The nanobody covers an exposed strand edge and the adjoining loops of the IIB subunit of a bacterial fructose-specific PTS system, a surface where hydrophobic side chains lie among charged ones. All structures and binding effects described here come from computation rather than measurement.

Target sequence: MKKIVAITACPTGIAHTFMAAKALETAGKKLNYDIKVETQGATGIKNKITVQEIADADAVIFAVETKVREEERFKDKIIHKISVKEAIKNAEKAINDALAL

Starting nanobody: EVQLVESGGGVVQPGGSLRLSCAASGFTFSDYAMYWYRQAAGIERELIAAITASGNTKYVDSVKGRFTISRDNSENTMYLQMNSLRAEDTGLYYCARLKDPGYSYVSTDDIDSWGQGTLVTVSS

The predicted pose of the binder on its target:
């Protein structure tokens, strides 16, 4: 089973951060992938991705409009980077594109 | 000034091999992830391979097992070894650099430097 980790973060649209996370989770489940989505917002990091989960991931997605906190965890990974809007609009495409790397 | 210069393209028969080079200057090459893109006629440039500053590699499925990306930081040069070439591999091959060092994003918005391209033609 393919394993996907993703971060959503938006400095001005807290709802958009959660909408993107939900869209990615829903799309990942529909495609039968193991997906974990961390959100980063004013109240901090939720559903934090561990170093082991990053190491095990077949794909990494940043659906972000701001700098990712604790980004060092990902320094050795190829990262598919898109906007929060694109993740909301077309989450299945985002997942498939990230896995095609 | 950042410069990326591709070489090694040419005409080759199906099943043949080519080795592309990307000579880099004007920046600290070892700090940057580097990328090969290809552009077939009438199509947008597509990523085919990536190499992180630390040397980790990824490939799109269509070239996986046939192409090998590598780098030599002492020569400021990235390579693409292309084996088992097919007609669909025909196109202009570009090397590319991200605007920011340290991370290996796949996003055309984060590419700030492109080479001029080297043409690979696979024909019988």
């Amino acid at each position: 089973m393919k394993k996907i980790v993703a971060i959503t973060a938006c400095p001005t649209g807290i709802a958009h951060t959660f909408m993107a996370a939900k869209a990615l989770e829903t799309a990942g489940k529909k495609l039968n992938y193991d997906i974990k989505v961390e959100t980063q917002g004013a109240t901090g990091i939720k559903n934090k991705i561990t170093v082991q989960e990053i190491a095990d991931a077949d794909a990494v997605i940043f659906a972000v409009e701001t700098k990712v906190r604790e980004e060092e965890r990902f320094k050795d990974k190829i990262i598919h980077k898109i906007s929060v809007k694109e993740a909301i609009k077309n989450a299945e495409k985002a997942i498939n594109d990230a896995l095609a790397l | 000034e950042v410069q990326l210069v591709e070489s090694g393209g040419g005409v080759v028969q199906p099943g043949g091999s080519l080795r592309l080079s990307c000579a880099a200057s004007g920046f600290t090459f070892s700090d940057y992830a580097m990328y090969w893109y290809r552009q077939a006629a009438g199509i947008e440039r597509e990523l085919i391979a990536a190499i992180t500053a630390s040397g980790n590699t990824k490939y799109v499925d269509s070239v996986k097992g046939r192409f090998t990306i590598s780098r030599d930081n002492s020569e400021n040069t990235m390579y693409l070894q292309m084996n088992s070439l097919r007609a669909e591999d025909t196109g202009l091959y570009y090397c590319a650099r991200l605007k920011d060092p340290g991370y290996s994003y796949v996003s055309t918005d984060d590419i700030d430097s492109w080479g001029q391209g080297t043409l690979v033609t696979v024909s019988s």

Numbering is sequential along each chain and follows no antibody scheme. At the start, the binder's CDR2 meets target Asp58, Asp76 and Ile78, while CDR3 pairs with the backbone of target Ile79 and Lys81 and reaches Glu71. Each candidate is made from and compared with the template, the best design so far.

Candidate 1, Thr52Val/Ser54Asp in CDR2, is predicted to impair binding. In the template, Thr52 rests against target Ile78 and Ser54 hydrogen-bonds to target Asp76. The candidate has no reliable modelled placement. Repulsion between the new aspartate and Asp76 is plausible, but the loss of the threonine hydroxyl may also matter.

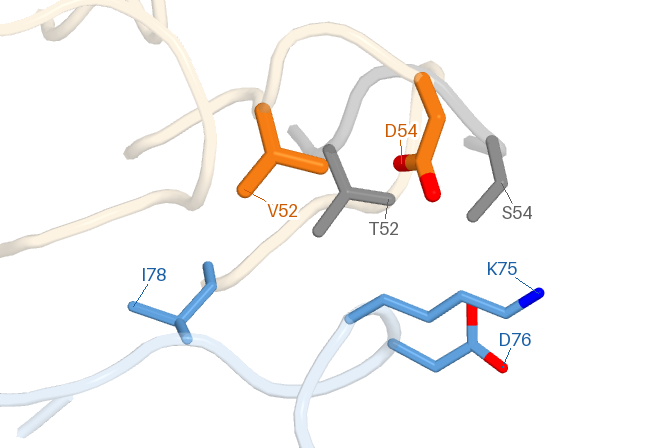
Thr52Val/Ser54Asp beside target Lys75, Asp76 and Ile78, with old side chains gray, new ones orange and target residues blue. Throughout, dashed lines are the polar contacts of just the one model drawn; some don't hold up in repeat predictions, and the text doesn't count them.

Candidate 2, Ser54Gly/Val106Thr, is superior by the score and becomes the template. Gly54 holds target Asp76 through its backbone. In CDR3, Thr106 keeps valine's backbone pairing with target Ile79, gives up the pairing with Lys81 and the contact with Leu101, and adds hydrogen bonds to His80 and the Ile79 backbone. A hydroxyl seems to suit this strand edge, though either replacement could supply the gain.

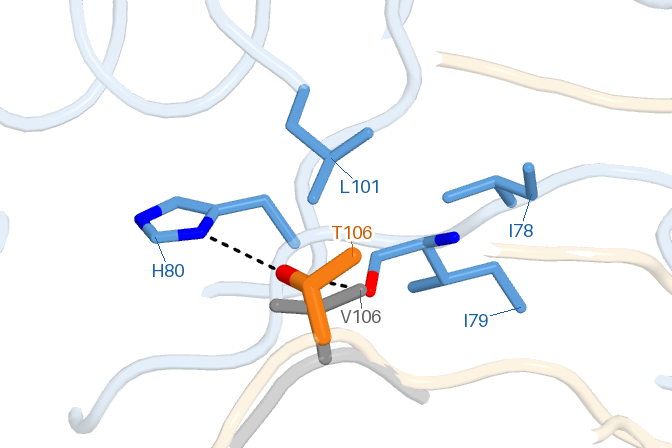
Val106Thr with target Ile78, Ile79, His80 and Leu101.

Candidate 3, Lys58Met/Tyr103Gln, is expected to reduce affinity greatly. The template's Lys58 hydrogen-bonds to the backbone of target Asp58 and Ala98 and lies against Ile78 and Leu101, while binder Tyr103 covers target Glu71 and Lys75. No dependable complex emerges, perhaps because methionine cannot donate those bonds and glutamine offers less packing surface than a ring.

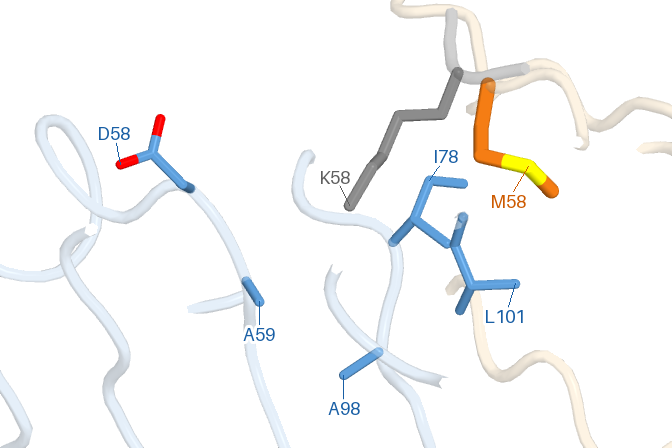
Lys58Met with target Asp58, Ile78, Ala98 and Leu101.

With Tyr59Arg/Tyr105Arg, candidate 4 is inferior by the score. Binder Tyr59 only grazes the target's C-terminus, but Tyr105 nests against target Phe62, Ile79 and Lys81 and hydrogen-bonds to Glu71. Where the arginines sit is uncertain. A positive charge probably fits poorly in a partly hydrophobic site beside Lys81.

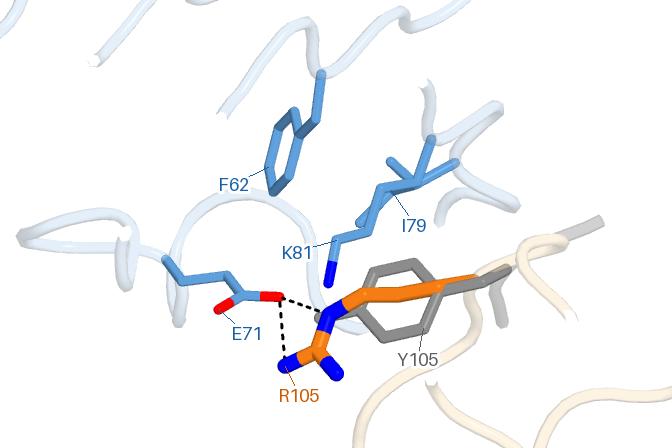
Tyr105Arg among target Phe62, Glu71, Ile79 and Lys81.

Candidate 5, Gly54Ala/Ser104Asp, is predicted to impair binding severely. Gly54 supplies a backbone bond to target Asp76, and Ser104 sits on target Ile78 while pairing with Ile79. The new contacts cannot be assigned with confidence. Aspartate may be costly to bury against isoleucine, and alanine may restrict the CDR2 turn.

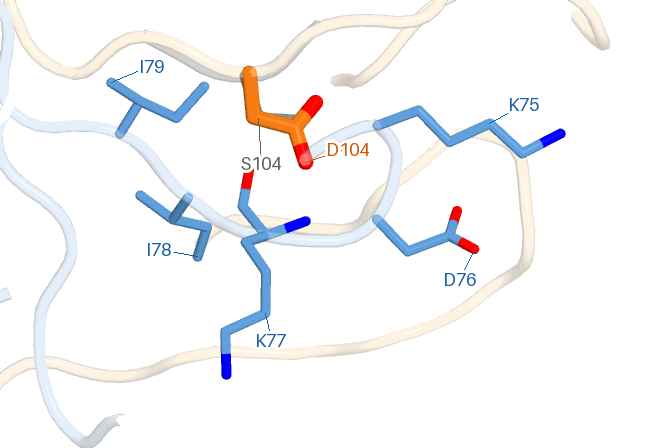
Ser104Asp along target Lys75 to Ile79.

The single replacement Thr106Ser, candidate 6, is expected to reduce affinity. Thr106 bonds to target His80 and the Ile79 backbone, whereas the serine version yields no trustworthy arrangement. Since serine retains a hydroxyl, threonine's methyl group probably helps, perhaps by orienting that hydroxyl or favoring an extended backbone.

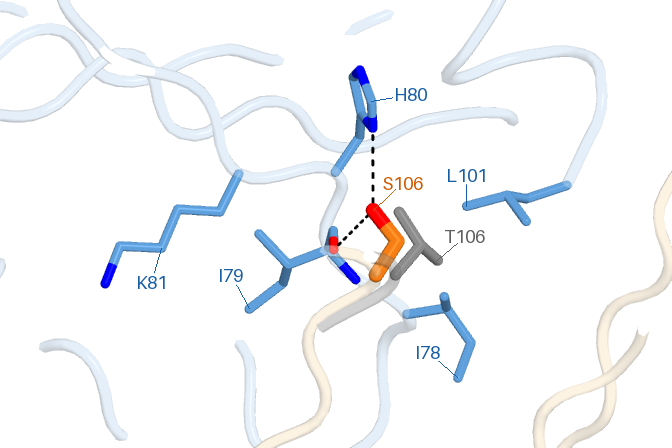
Thr106Ser near target Ile79, His80, Lys81 and Leu101.

Candidate 7 carries Gly55Leu/Asp110Gly and is far inferior by the score. Gly55 in CDR2 has no lasting target contact, while Asp110 in CDR3 forms a salt bridge with target Lys81. The binding mode becomes uncertain. Glycine cannot make that bridge, and leucine could also strain the CDR2 turn.

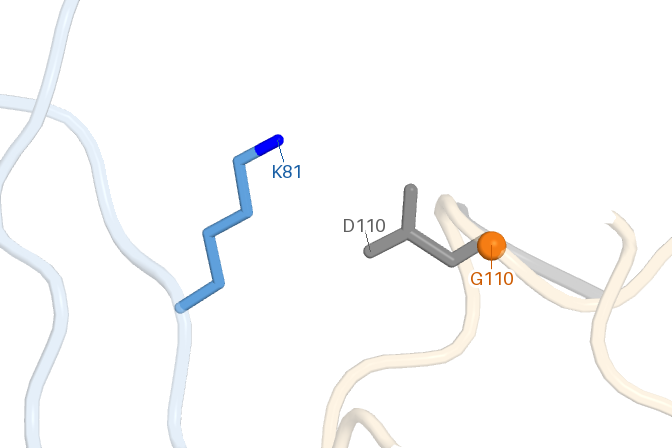
Asp110Gly opposite target Lys81.

In candidate 8, Asn56His/Ser104Val is expected to reduce affinity sharply. The template's Asn56 hydrogen-bonds to both the backbone and side chain of target Asp76, and Ser104 lies against target Ile78. Without a reliable structure, one can only suggest that histidine misses asparagine's geometry or that branched valine crowds the strand pairing.

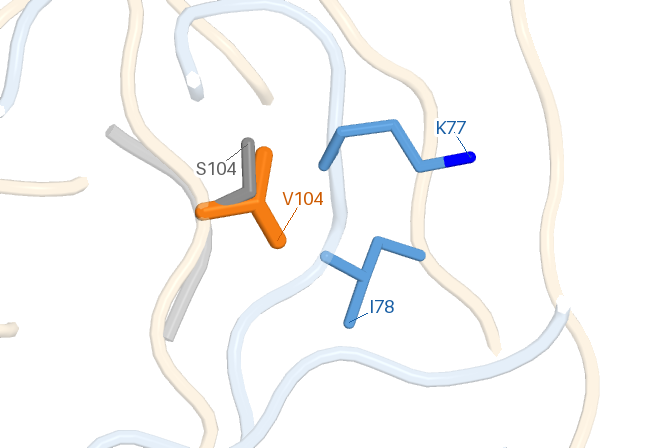
Ser104Val beside target Lys77 and Ile78.

Candidate 9, Tyr103Arg, is predicted to improve binding and is carried forward. Tyrosine at this CDR3 position rests on target Glu71 and Lys75. Arginine keeps the Glu71 contact and adds a salt bridge to it. That charge pairing apparently outweighs losing the Lys75 contact and the bond from binder Thr106's side chain to the target Ile79 backbone.

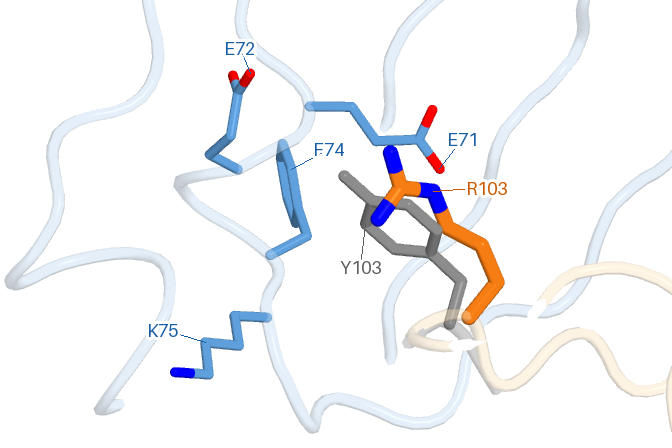
Tyr103Arg with target Glu71, Glu72, Phe74 and Lys75.

Candidate 10, Asn56Lys/Arg103His, is inferior by the score. Lys56 leans on target Asp76 without asparagine's hydrogen bond to its backbone. His103 still touches target Glu71, but a hydrogen bond takes the place of the salt bridge. Either change in polar bonding could account for the decline.

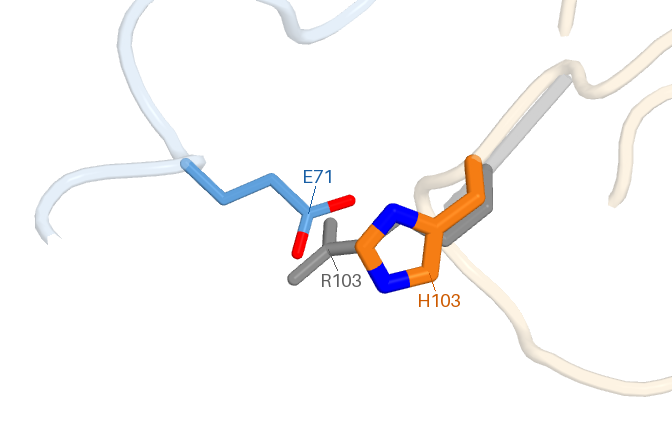
Arg103His beside target Glu71.

Asp100Glu/Ser104Ala, both in CDR3, is expected to enhance affinity, making candidate 11 the template. Binder Asp100 has no steady partner, but the longer glutamate reaches target Lys67 in a salt bridge. Ala104 preserves serine's contact with target Ile78 and backbone pairing with Ile79. The added bridge is a likely explanation, although a small nonpolar group beside isoleucine may contribute too.

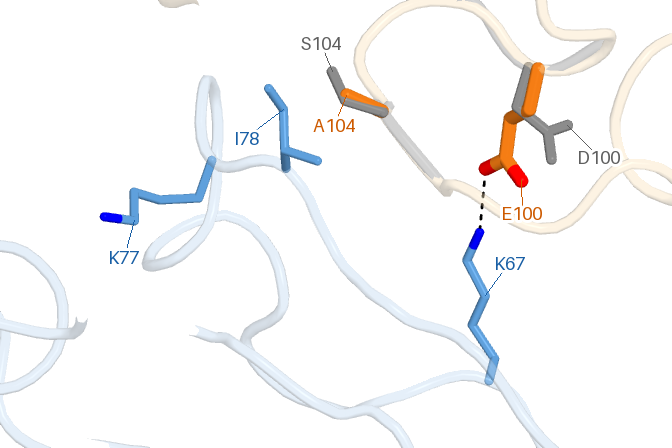
Asp100Glu/Ser104Ala with target Lys67, Lys77 and Ile78.

Candidate 12, Lys58Phe, is predicted to impair binding greatly. Lysine lays its carbon chain over target Ile78 and Leu101 and hydrogen-bonds to the backbone of target Asp58. With phenylalanine, the binder finds no convincing position. This lone replacement suggests that hydrophobic bulk cannot substitute for a flexible chain ending in a charged donor.

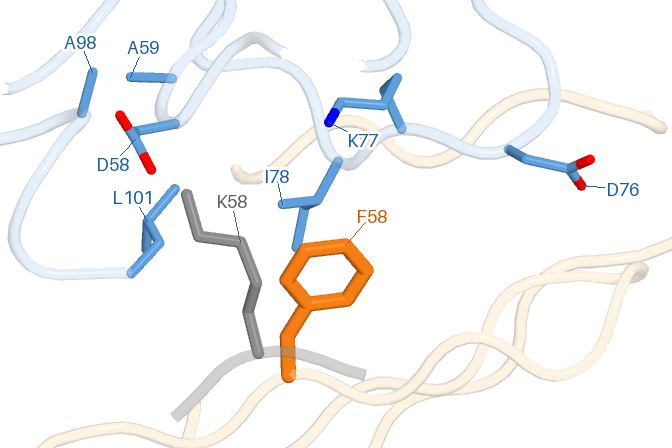
Lys58Phe near target Asp58, Ile78, Ala98 and Leu101.

Candidate 13, Gly55Lys/Lys58Tyr, is far inferior by the score. Gly55 brushes target Asp76, whereas Lys55 finds no stable partner. Tyr58 contacts target Ile78 and bonds to its backbone, but abandons target Asp58 and Leu101. Binder Thr106 gains contact with Ile78, while Thr52 loses it and Asn56 loses a bond to Asp76, suggesting that CDR2 sits less snugly.

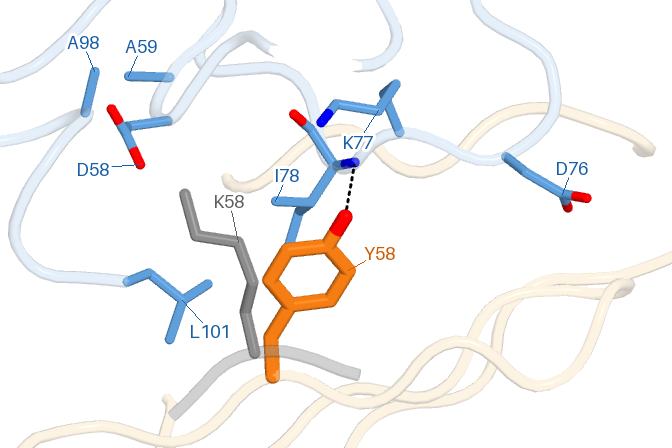
Lys58Tyr near target Asp58, Asp76, Ile78 and Leu101.

For candidate 14, Thr52Lys/Ala104Tyr is expected to reduce affinity substantially. In the template, Thr52 bonds to target Asp76 and touches both it and Ile78, and Ala104 also lies against Ile78. The resulting complex is too uncertain to read. Both new side chains are much larger and probably overfill this close approach.

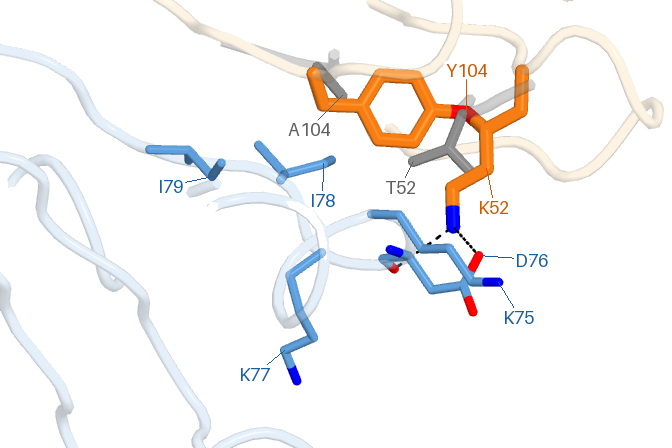
Thr52Lys/Ala104Tyr along target Lys75 to Ile79.

Candidate 15, Asn56Glu/Tyr59Asp, is predicted to impair binding severely. Glu56 only skims target Asp76 and Ile78, losing asparagine's hydrogen bonds. Binder Asp59, like the tyrosine before it, hardly meets target Ala100 and Leu101. The lost bonds and the added negative charge near Asp76 are plausible causes.

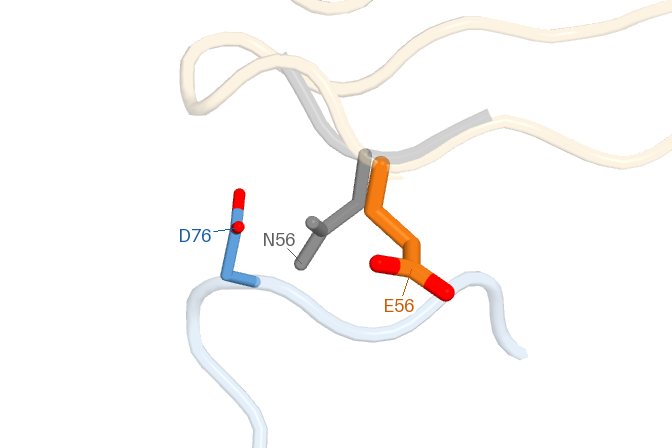
Asn56Glu beside target Asp76.

With Asn56Gly/Thr106Asn, candidate 16 is far inferior by the score. Asn106 keeps the bonds to target Ile79 and His80, adds packing against His80 and Leu101, and bonds to the Leu101 backbone. Gly56, however, scarcely reaches target Asp76, and binder Thr52 and Gly54 also lose their bonds to it. Losing this network appears to outweigh any benefit at position 106.

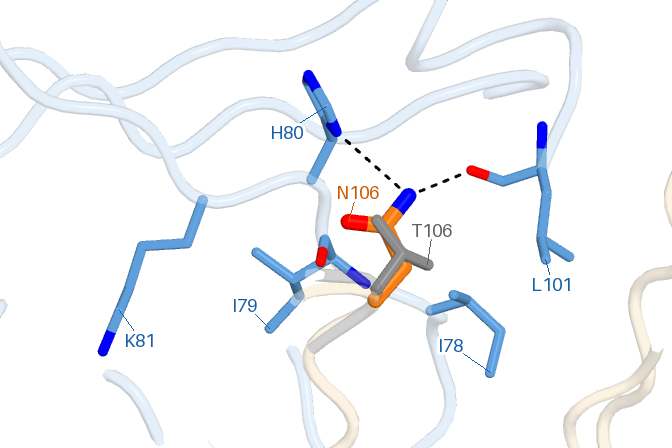
Thr106Asn with target Ile79, His80, Lys81 and Leu101.

The best design is candidate 11, which carries Ser54Gly/Asp100Glu/Tyr103Arg/Ser104Ala/Val106Thr. It is far superior to the starting nanobody by the score, and its interface is predicted with moderate confidence.

Final nanobody: EVQLVESGGGVVQPGGSLRLSCAASGFTFSDYAMYWYRQAAGIERELIAAITAGGNTKYVDSVKGRFTISRDNSENTMYLQMNSLRAEDTGLYYCARLKEPGRAYTSTDDIDSWGQGTLVTVSS

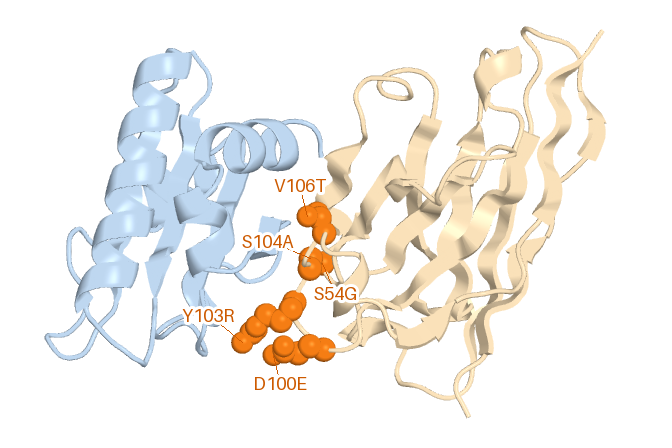
The whole final complex, with the target pale blue, the binder pale orange and side chains that differ from the start as orange spheres.

The predictions favor a binder whose CDR3 pairs with the backbone of target Ile79, using a small residue such as alanine at 104 and threonine at 106 to reach target His80. Around that pairing they favor complementary charges: binder Glu100 for target Lys67, Arg103 for target Glu71 and Asp110 for target Lys81, although only Arg103 is tested alone. Binder Tyr105 supplies a ring against target Phe62 and Ile79, and framework Leu47 and Val60 cover target Leu101. In CDR2, the favored arrangement has Thr52, Gly54 and Asn56 hydrogen-bonding to target Asp76, with Lys58 crossing target Ile78 to reach the backbone of target Asp58.

The predictions disfavor phenylalanine at binder position 58 and serine at 106. Less directly, the paired replacements argue against other substitutes for Lys58 or Asn56, acidic residues facing target Asp76, and bulky or charged side chains at binder positions 52 and 104.